Target, a bacterial putative Se/S carrier protein-like domain-containing protein: MTEYGVILFHTTSSVMRAEKLLTKADHTVKLIPTPRQFSSDCGIALRFDWSQYEQVKLVLDEARIETDAIHFLDTKRV

Starting nanobody (VHH): QVQLQESGGGLVQAGGSLRLSCAASGSTSGINIYGWYRQAPGKLRELVAAISSGGYTIYADSVKGRFTISRDNAKNTVYLQMNSLKAEDTAVYYCNAFSQTPDGSEDYWGQGTQVTVSS

Computed backbone of the complex, before any changes:
């Protein structure tokens, strides 16, 4: 069972930058609508493999990509 | 099941325009995001543009100001208007749909349409 995380953003520009960087770093990410249990300024979010959380966070931090939040996404409920 | 069919590709001179279409059929009520991706020979597939059901759009920096994504909900069709085309836009363009259903989420892809920009 694959567990997912979600990256929430303030702007669509940040979503695009993050998607490009994470894809180049060989992390599988997917554009999804912001899950309804979360609120954010942007209605589009990135889903990623939760097992890669530390690596994903490092990529985002090193590139200084501004995120709203990063959450574990409970796949059992969705 | 969702099926995606791209059309509108072809050969065009640099500076020209094309409009790609992606017709979605099947169980389309759950589709929340449509996207256009492209893949040139020897390169990774890259995201070009996406549009959500809420009207949010995103664009790759390389196409911003030149390409416009839009959707016609009545026709279940997504468009990519491509203006001021350049040689580097040459690629196979793929339509993608993300569908959120009670059983989870699903990711659907079309077969692609070739866009070739000649100098």
């Amino acid at each position: 069972m694959t567990e997912y995380g979600v990256i929430l953003f303030h702007t669509t520009s940040s979503v695009m930058r993050a998607e490009k960087l994470l894809t180049k770093a060989d992390h599988t990410v997917k554009l999804i609508p912001t899950p309804r249990q979360f609120s954010s300024d942007c209605g589009i979010a990135l889903r990623f493999d939760w097992s890669q959380y530390e690596q994903v966070k490092l990529v985002l931090d090193e590139a200084r990509i501004e995120t709203d939040a990063i959450h574990f996404l409970d796949t059992k409920r969705v | 099941q969702v099926q995606l069919q791209e059309s509108g590709g072809g050969l065009v001179q640099a500076g020209g325009s094309l409009r790609l279409s992606c017709a979605a059929s099947g169980s389309t009520s759950g589709i929340n995001i449509y996207g256009w991706y492209r893949q040139a020979p020897g390169k990774l597939r890259e995201l070009v543009a996406a549009i959500s059901s809420g009207g949010y759009t995103i664009y790759a920096d390389s196409v911003k100001g030149r390409f416009t994504i839009s959707r016609d909900n009545a026709k279940n069709t997504v468009y990519l208007q491509m203006n001021s085309l350049k040689a580097e836009d040459t690629a196979v363009y793929y339509c993608n749909a993300f569908s959120q259903t009670p059983d989870g989420s699903e990711d659907y892809w079309g077969q692609g349409t070739q866009v070739t920009v000649s100098s």

The site centered on a target strand running from Lys30 to Pro33, with Met16 and Ile44 adding hydrophobic surface and Lys30 and Arg47 supplying positive charge. The nanobody met it with all three CDR loops and its framework residue Leu47. Residues are numbered sequentially along each chain, not by an antibody scheme. All structures and binding outcomes were computed, and none was measured.

## Round 1: position 105

Binder serine 105, a CDR3 residue hydrogen-bonded to target Arg47, was mutated to aspartate. The modelled interaction got stronger, and this design became the parent, the base for further mutations. Asp105 formed a salt bridge with target Arg47 and a hydrogen bond with Tyr4. The charge pairing probably outweighed the loss of packing between binder Asp107 and target Lys30.

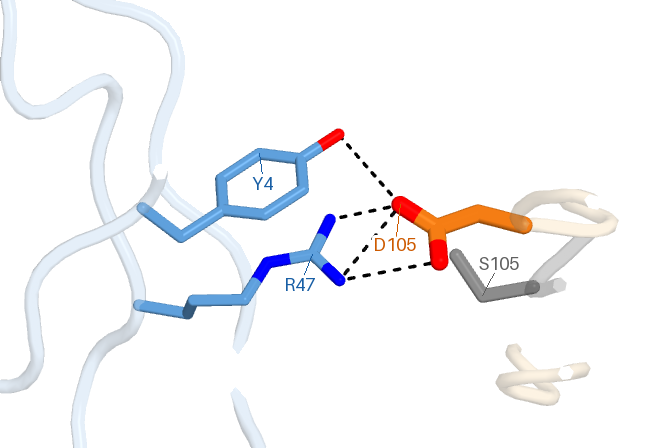
Serine 105 (gray) to aspartate (orange) near target Tyr4 and Arg47 (blue), with the old binder laid onto the new pose. Throughout, dashed lines are the polar contacts of just the one model drawn; the discussion ignores those that don't recur across predictions.

## Round 2: positions 33, 98 and 105

The mutations were isoleucine 33 to tryptophan, phenylalanine 98 to serine and aspartate 105 to asparagine. The first two residues together covered the target strand, and the third paired with target Arg47. The calculation strongly disfavored the set. No reliable pose emerged, and crowding, lost aromatic packing or lost charge could each have contributed.

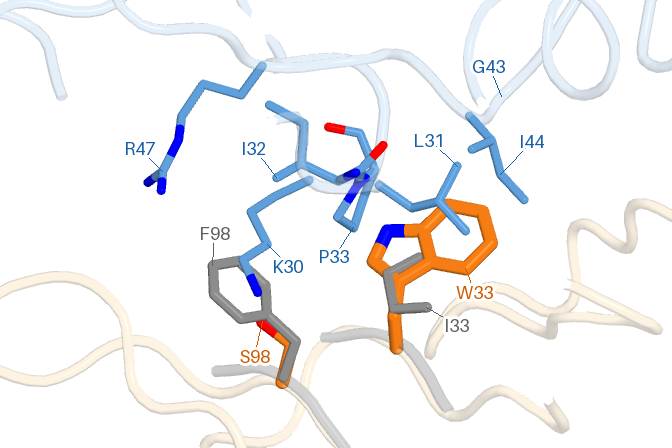
Isoleucine 33 to tryptophan and phenylalanine 98 to serine, overlaid on the parent's pose along target Lys30 to Pro33.

## Round 3: position 56

Tyrosine 56 in CDR2, which lay against target Gly43 and Ile44, was changed to phenylalanine. The calculation favored the mutation, and it was kept. The ring retained both contacts, suggesting that this patch suited a nonpolar ring and offered the hydroxyl no useful partner.

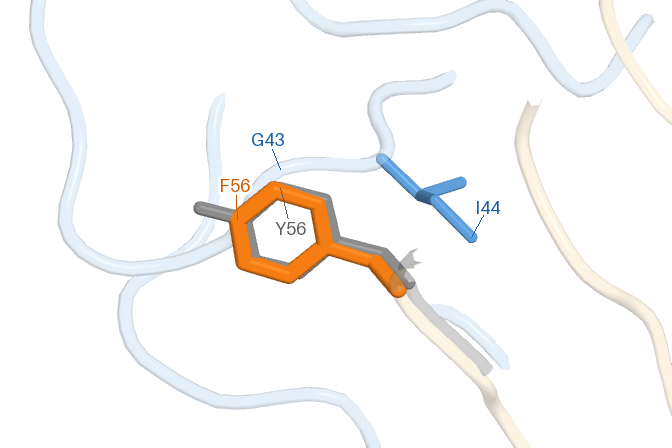
Tyrosine 56 to phenylalanine beside target Gly43 and Ile44.

## Round 4: position 100

Glutamine 100 in CDR3, which only grazed target Ile32 and Arg47, became leucine. The modelled interaction got much weaker. The binder could not be placed with confidence, and the slight original contacts did not explain why.

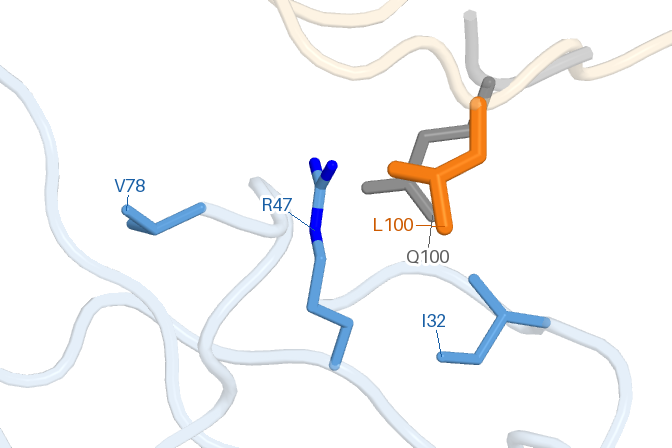
Glutamine 100 to leucine near target Ile32 and Arg47.

## Round 5: position 32

Asparagine 32 in CDR1, resting on target Pro33, was shortened to alanine. The calculation was essentially indifferent, so the parent stayed. Alanine still reached the proline, implying that the amide was dispensable, and binder Asp107 regained its packing against target Lys30.

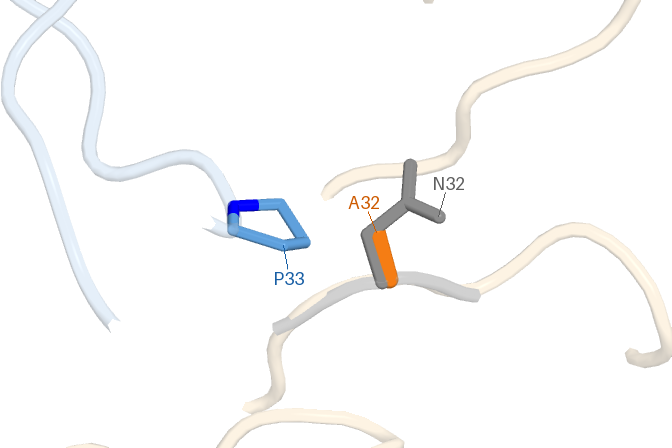
Asparagine 32 to alanine next to target Pro33.

## Round 6: positions 33 and 106

Isoleucine 33 to valine was combined with glutamate 106 to aspartate. Ile33 touched target Leu31, Ile32, Pro33 and Ile44, while Glu106 had no persistent contact. The pair was favored by the calculation and carried forward. Val33 kept the strand contacts but left Ile44, Asp106 stayed off the interface, and binder Asp61 gained a hydrogen bond to target Ser13. The smaller valine may have let the binder settle better, though neither mutation was tested alone.

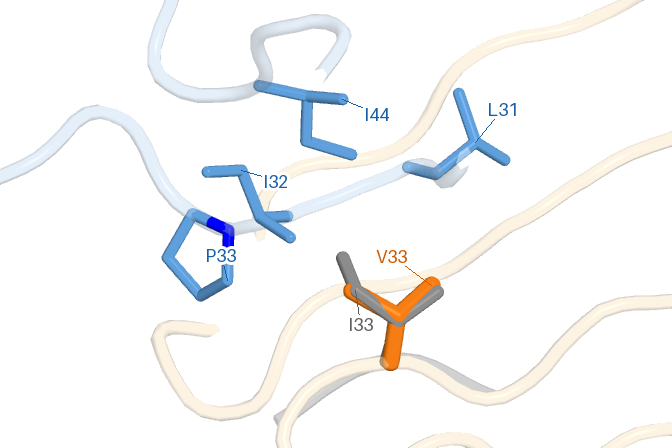
Isoleucine 33 to valine with target Leu31, Ile32, Pro33 and Ile44.

## Round 7: positions 52 and 100

Serine 52, which sat against target Ile44, became asparagine, and glutamine 100, at the edge of target Ile32 and Arg47, became methionine. The modelled interaction weakened sharply. With no dependable pose, the cause remained unclear.

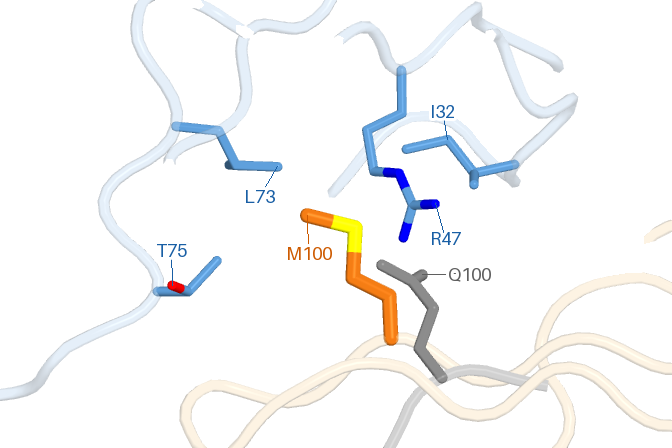
Glutamine 100 to methionine near target Ile32 and Arg47.

## Round 8: positions 50, 59 and 98

This round changed alanine 50 to phenylalanine, tyrosine 59 to phenylalanine and phenylalanine 98 to leucine. Ala50 and Tyr59 brushed target Leu31 and Met16 respectively, and Phe98 lay on target Lys30 and Ile32. The combination was heavily disfavored by the calculation. The binder docked differently, with Phe50 on target Met16, Leu31 and Ile44, and Leu98 moved to target Thr12, Ser13 and Met16. Adding one ring while removing another may have spoiled the original fit.

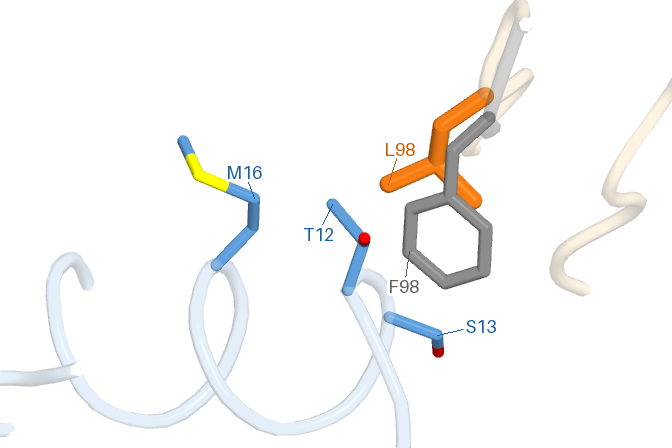
Phenylalanine 98 to leucine near target Thr12, Ser13 and Met16, with the old binder laid onto the new pose.

## Round 9: positions 56 and 58

Phenylalanine 56 was returned to tyrosine, and isoleucine 58 was changed to aspartate. Phe56 covered target Thr12 and Cys42 to Ile44, and Ile58 contacted target Thr12, Met16, Leu31 and Ile44. The modelled interaction became far weaker, with no trustworthy pose. Besides undoing round 3, the pair put a charge on a largely hydrophobic patch, where shedding its water would probably be costly.

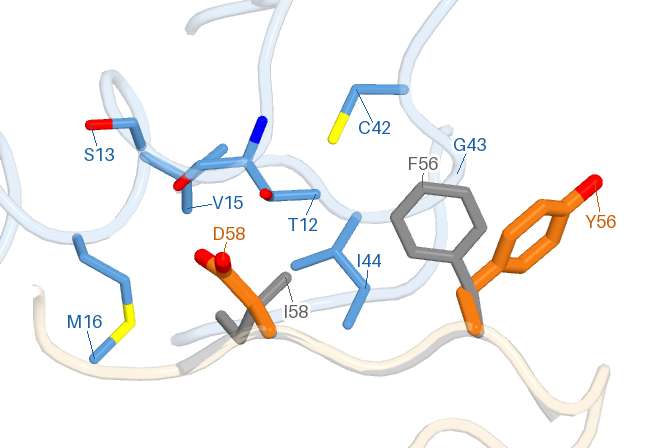
Isoleucine 58 to aspartate and phenylalanine 56 to tyrosine, overlaid on the parent's pose near target Thr12, Met16 and Ile44.

## Round 10: positions 58 and 59

Isoleucine 58, on that same patch, became leucine, and tyrosine 59, skimming target Met16, became phenylalanine. The modelled interaction was about unchanged, and neither mutation was kept. Leu58 held the patch and added target Val15, consistent with one aliphatic residue standing in for another. Binder Asp61 lost its hydrogen bond to target Ser13, while Asp105 made one to target Tyr4.

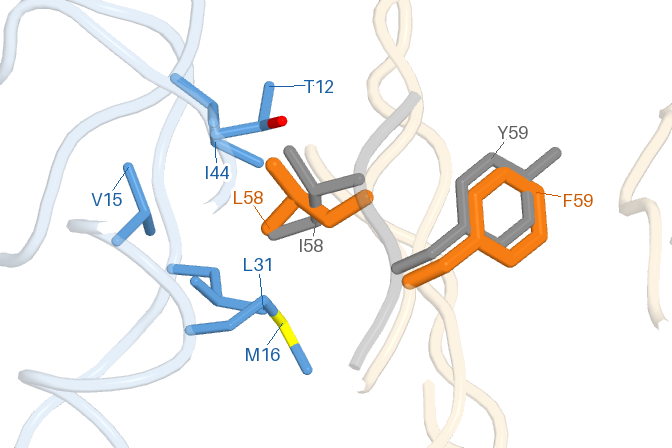
Isoleucine 58 to leucine and tyrosine 59 to phenylalanine with target Val15, Met16 and Leu31.

## Round 11: positions 59 and 98

Tyrosine 59 to phenylalanine was paired with phenylalanine 98 to tyrosine. Tyr59 hardly reached target Met16, whereas Phe98 pressed on target Lys30 and Ile32. The calculation disfavored the pair by a wide margin. Tyr98 left Lys30 and hydrogen-bonded to target Arg47, and binder Asp61 lost its bond to target Ser13. Since Phe59 had been tolerated in round 10, Tyr98 was the likelier cause.

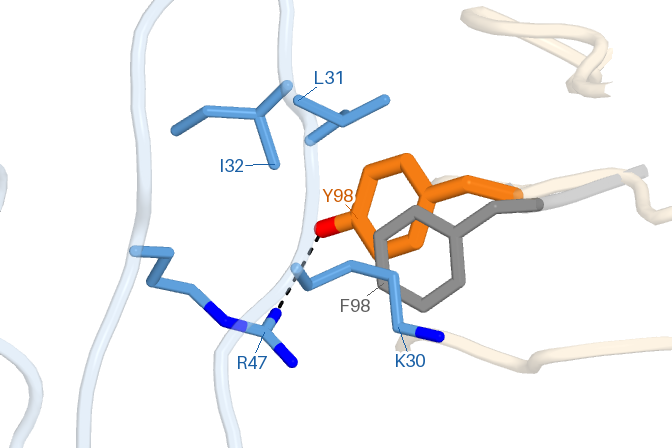
Phenylalanine 98 to tyrosine among target Lys30, Ile32 and Arg47.

## Round 12: position 98

Phenylalanine 98, on target Lys30 and Ile32, was mutated to tyrosine alone. The modelled interaction again got much weaker. Tyr98 kept both contacts and added target Pro33 and a hydrogen bond to Arg47, while binder Asp61 again lost target Ser13. Accommodating the hydroxyl may have shifted the binder or cost more in desolvation than the new bond repaid.

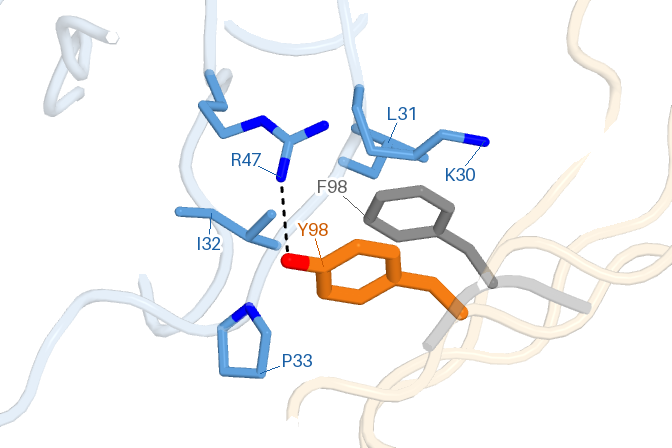
Phenylalanine 98 to tyrosine with target Lys30 to Pro33 and Arg47.

## Round 13: positions 52 and 53

In CDR2, serine 52 became asparagine and serine 53 became aspartate. The former touched target Ile44, and the latter just reached target Pro33. The modelled interaction strengthened, giving a new parent. Asn52 contacted both target residues and hydrogen-bonded to the backbone of Gly43, while Asp53 remained peripheral. Binder Phe98 also gained target Arg47, and Asp105 bonded to target Tyr4. The backbone bond was a plausible contributor, but Asn52 was never isolated and had been part of the disfavored pair in round 7.

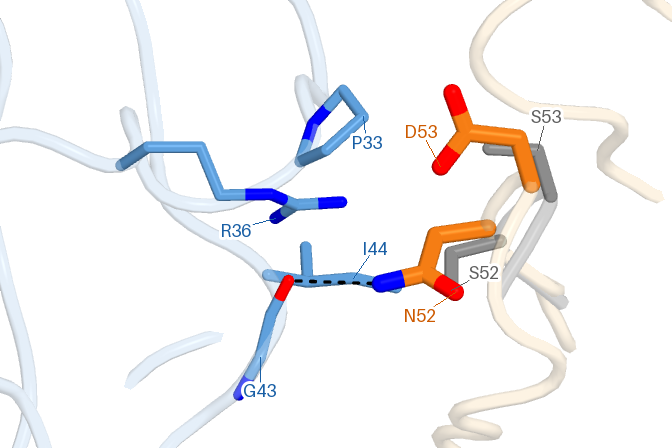
Serine 52 to asparagine and serine 53 to aspartate near target Pro33, Gly43 and Ile44.

## Round 14: position 100

Glutamine 100, still in marginal contact with target Ile32 and Arg47, was changed to methionine by itself. The calculation disfavored it. Met100 settled against Ile32, so the contacts gave no clear reason for the loss.

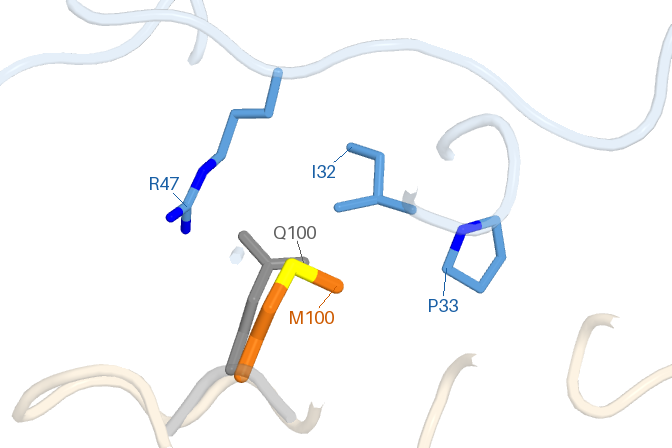
Glutamine 100 to methionine beside target Ile32, Pro33 and Arg47.

## Round 15: positions 29, 32 and 100

The mutations were serine 29 to phenylalanine, asparagine 32 to alanine and glutamine 100 to methionine. Ser29 had no lasting contact, Asn32 lay on target Pro33, and Gln100 grazed target Ile32 and Arg47. The trio was favored by the calculation and entered the parent. Ala32 kept target Pro33, Met100 met target Ile32, Phe29 found no steady partner, and Asp105 lost its bond to target Tyr4. Alone, Ala32 had been neutral and Met100 disfavored, so an indirect effect of Phe29 or of the combination was possible. The contacts did not settle it.

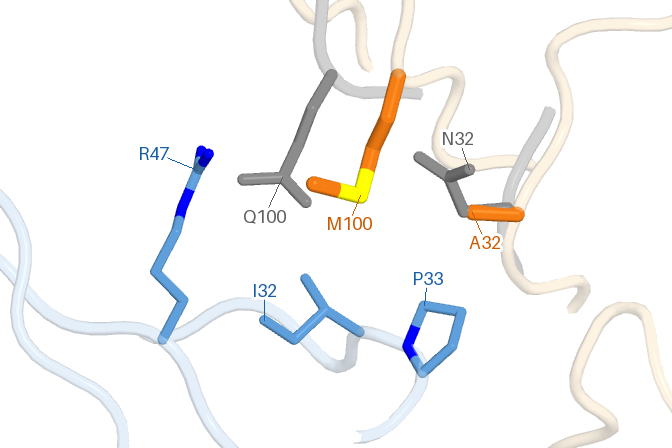
Glutamine 100 to methionine and asparagine 32 to alanine with target Ile32, Pro33 and Arg47.

## Round 16: positions 33 and 59

Valine 33, seated on target Leu31 to Pro33, became phenylalanine, and tyrosine 59, at the fringe of target Met16, became serine. The modelled interaction got far weaker, and no convincing pose was found. As in round 2, a large ring at position 33 may have crowded the strand, although Ser59 could also have mattered.

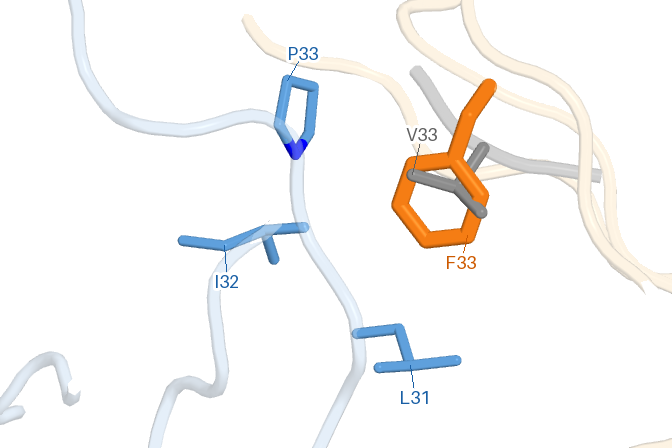
Valine 33 to phenylalanine by target Leu31, Ile32 and Pro33.

## Round 17: position 58

Isoleucine 58, touching target Thr12, Val15, Met16, Leu31 and Ile44, was mutated to leucine alone. The calculation showed no real preference, and isoleucine stayed. Leucine kept all but Leu31, suggesting that hydrophobic bulk mattered more than branching.

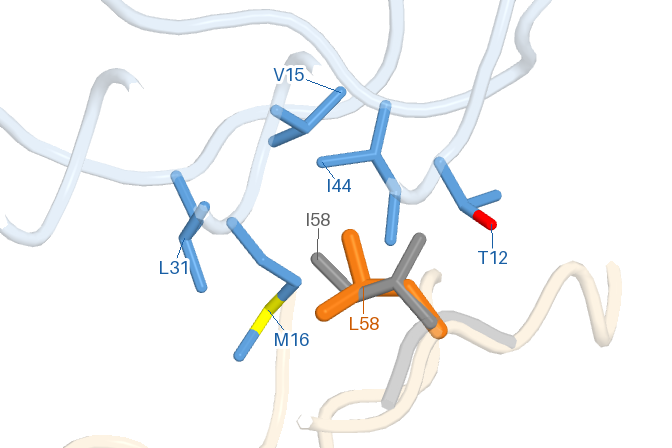
Isoleucine 58 to leucine among target Thr12, Val15, Met16, Leu31 and Ile44.

## Round 18: positions 33 and 51

Valine 33, on the target strand, went back to isoleucine, and isoleucine 51, which scarcely met target Ile44, became proline. The pair was strongly disfavored by the calculation, and its placement was uncertain. Ile33 had docked in earlier parents, so proline, which lacks a backbone NH, may have distorted the strand leading into CDR2.

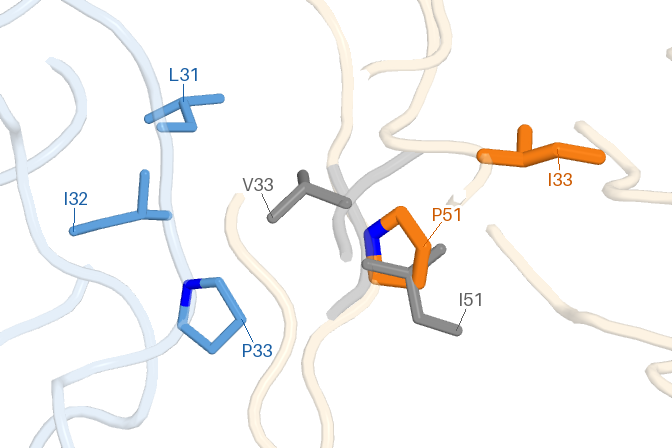
Valine 33 to isoleucine and isoleucine 51 to proline, overlaid on the parent's pose near target Leu31 to Pro33.

## Round 19: positions 52 and 56

Asparagine 52 to tyrosine accompanied phenylalanine 56 to tryptophan. Asn52 bonded to the backbone of target Gly43, and Phe56 covered target Thr12 and Cys42 to Ile44. The modelled interaction weakened greatly, leaving no reliable pose. Two enlarged side chains probably overfilled the space around one target loop, and the bonding amide was gone.

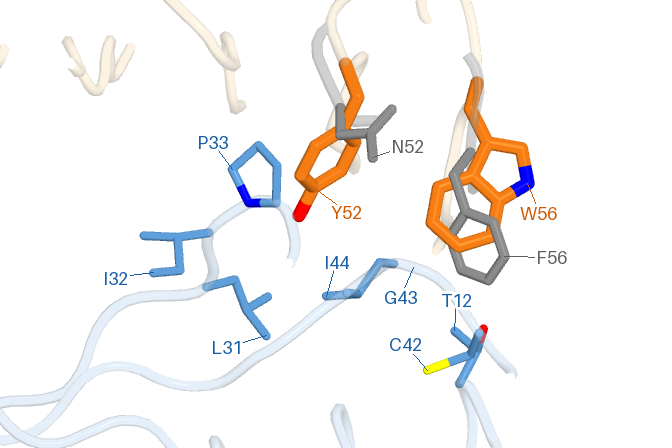
Phenylalanine 56 to tryptophan and asparagine 52 to tyrosine near target Pro33, Gly43 and Ile44.

## The resulting design

The best design came from round 15: QVQLQESGGGLVQAGGSLRLSCAASGSTFGIAVYGWYRQAPGKLRELVAAINDGGFTIYADSVKGRFTISRDNAKNTVYLQMNSLKAEDTAVYYCNAFSMTPDGDDDYWGQGTQVTVSS

Its modelled interaction was much stronger than that of the starting nanobody. It carried Phe29, Ala32, Val33, Asn52, Asp53, Phe56, Met100, Asp105 and Asp106.

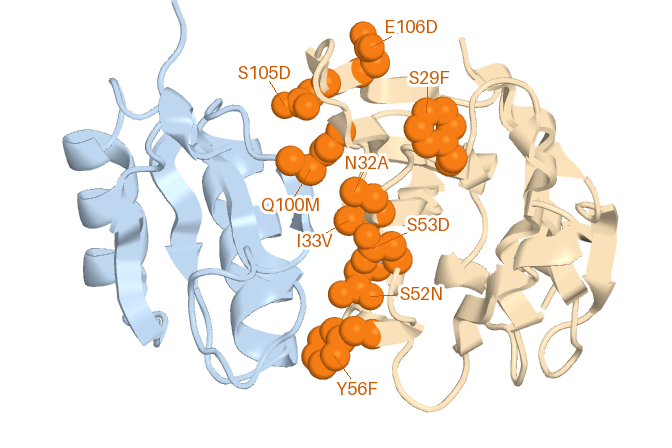
The final complex, with the target pale blue, the binder pale orange and the mutated side chains as orange spheres.

## What the target wants

The predictions favored a closely fitted hydrophobic center flanked by acidic residues. The target strand from Lys30 to Pro33 suited a small branched residue at binder position 33 and phenylalanine at 98. The patch around target Met16 and Leu31 took binder Leu47 and either isoleucine or leucine at 58. Target Gly43 and Ile44 were best met by binder Phe56 and Asn52, the latter introduced with Asp53. Binder aspartates 105 and 107 paired with target Arg47 and Lys30 respectively.

The predictions argued against ring hydroxyls at binder positions 56 and 98 and against leucine at 100, where methionine was favored only alongside Phe29 and Ala32. Large aromatics at 33, 50 or 52, tryptophan at 56, aspartate at 58 and proline at 51 also looked worth avoiding, although each was seen only in combination with other mutations.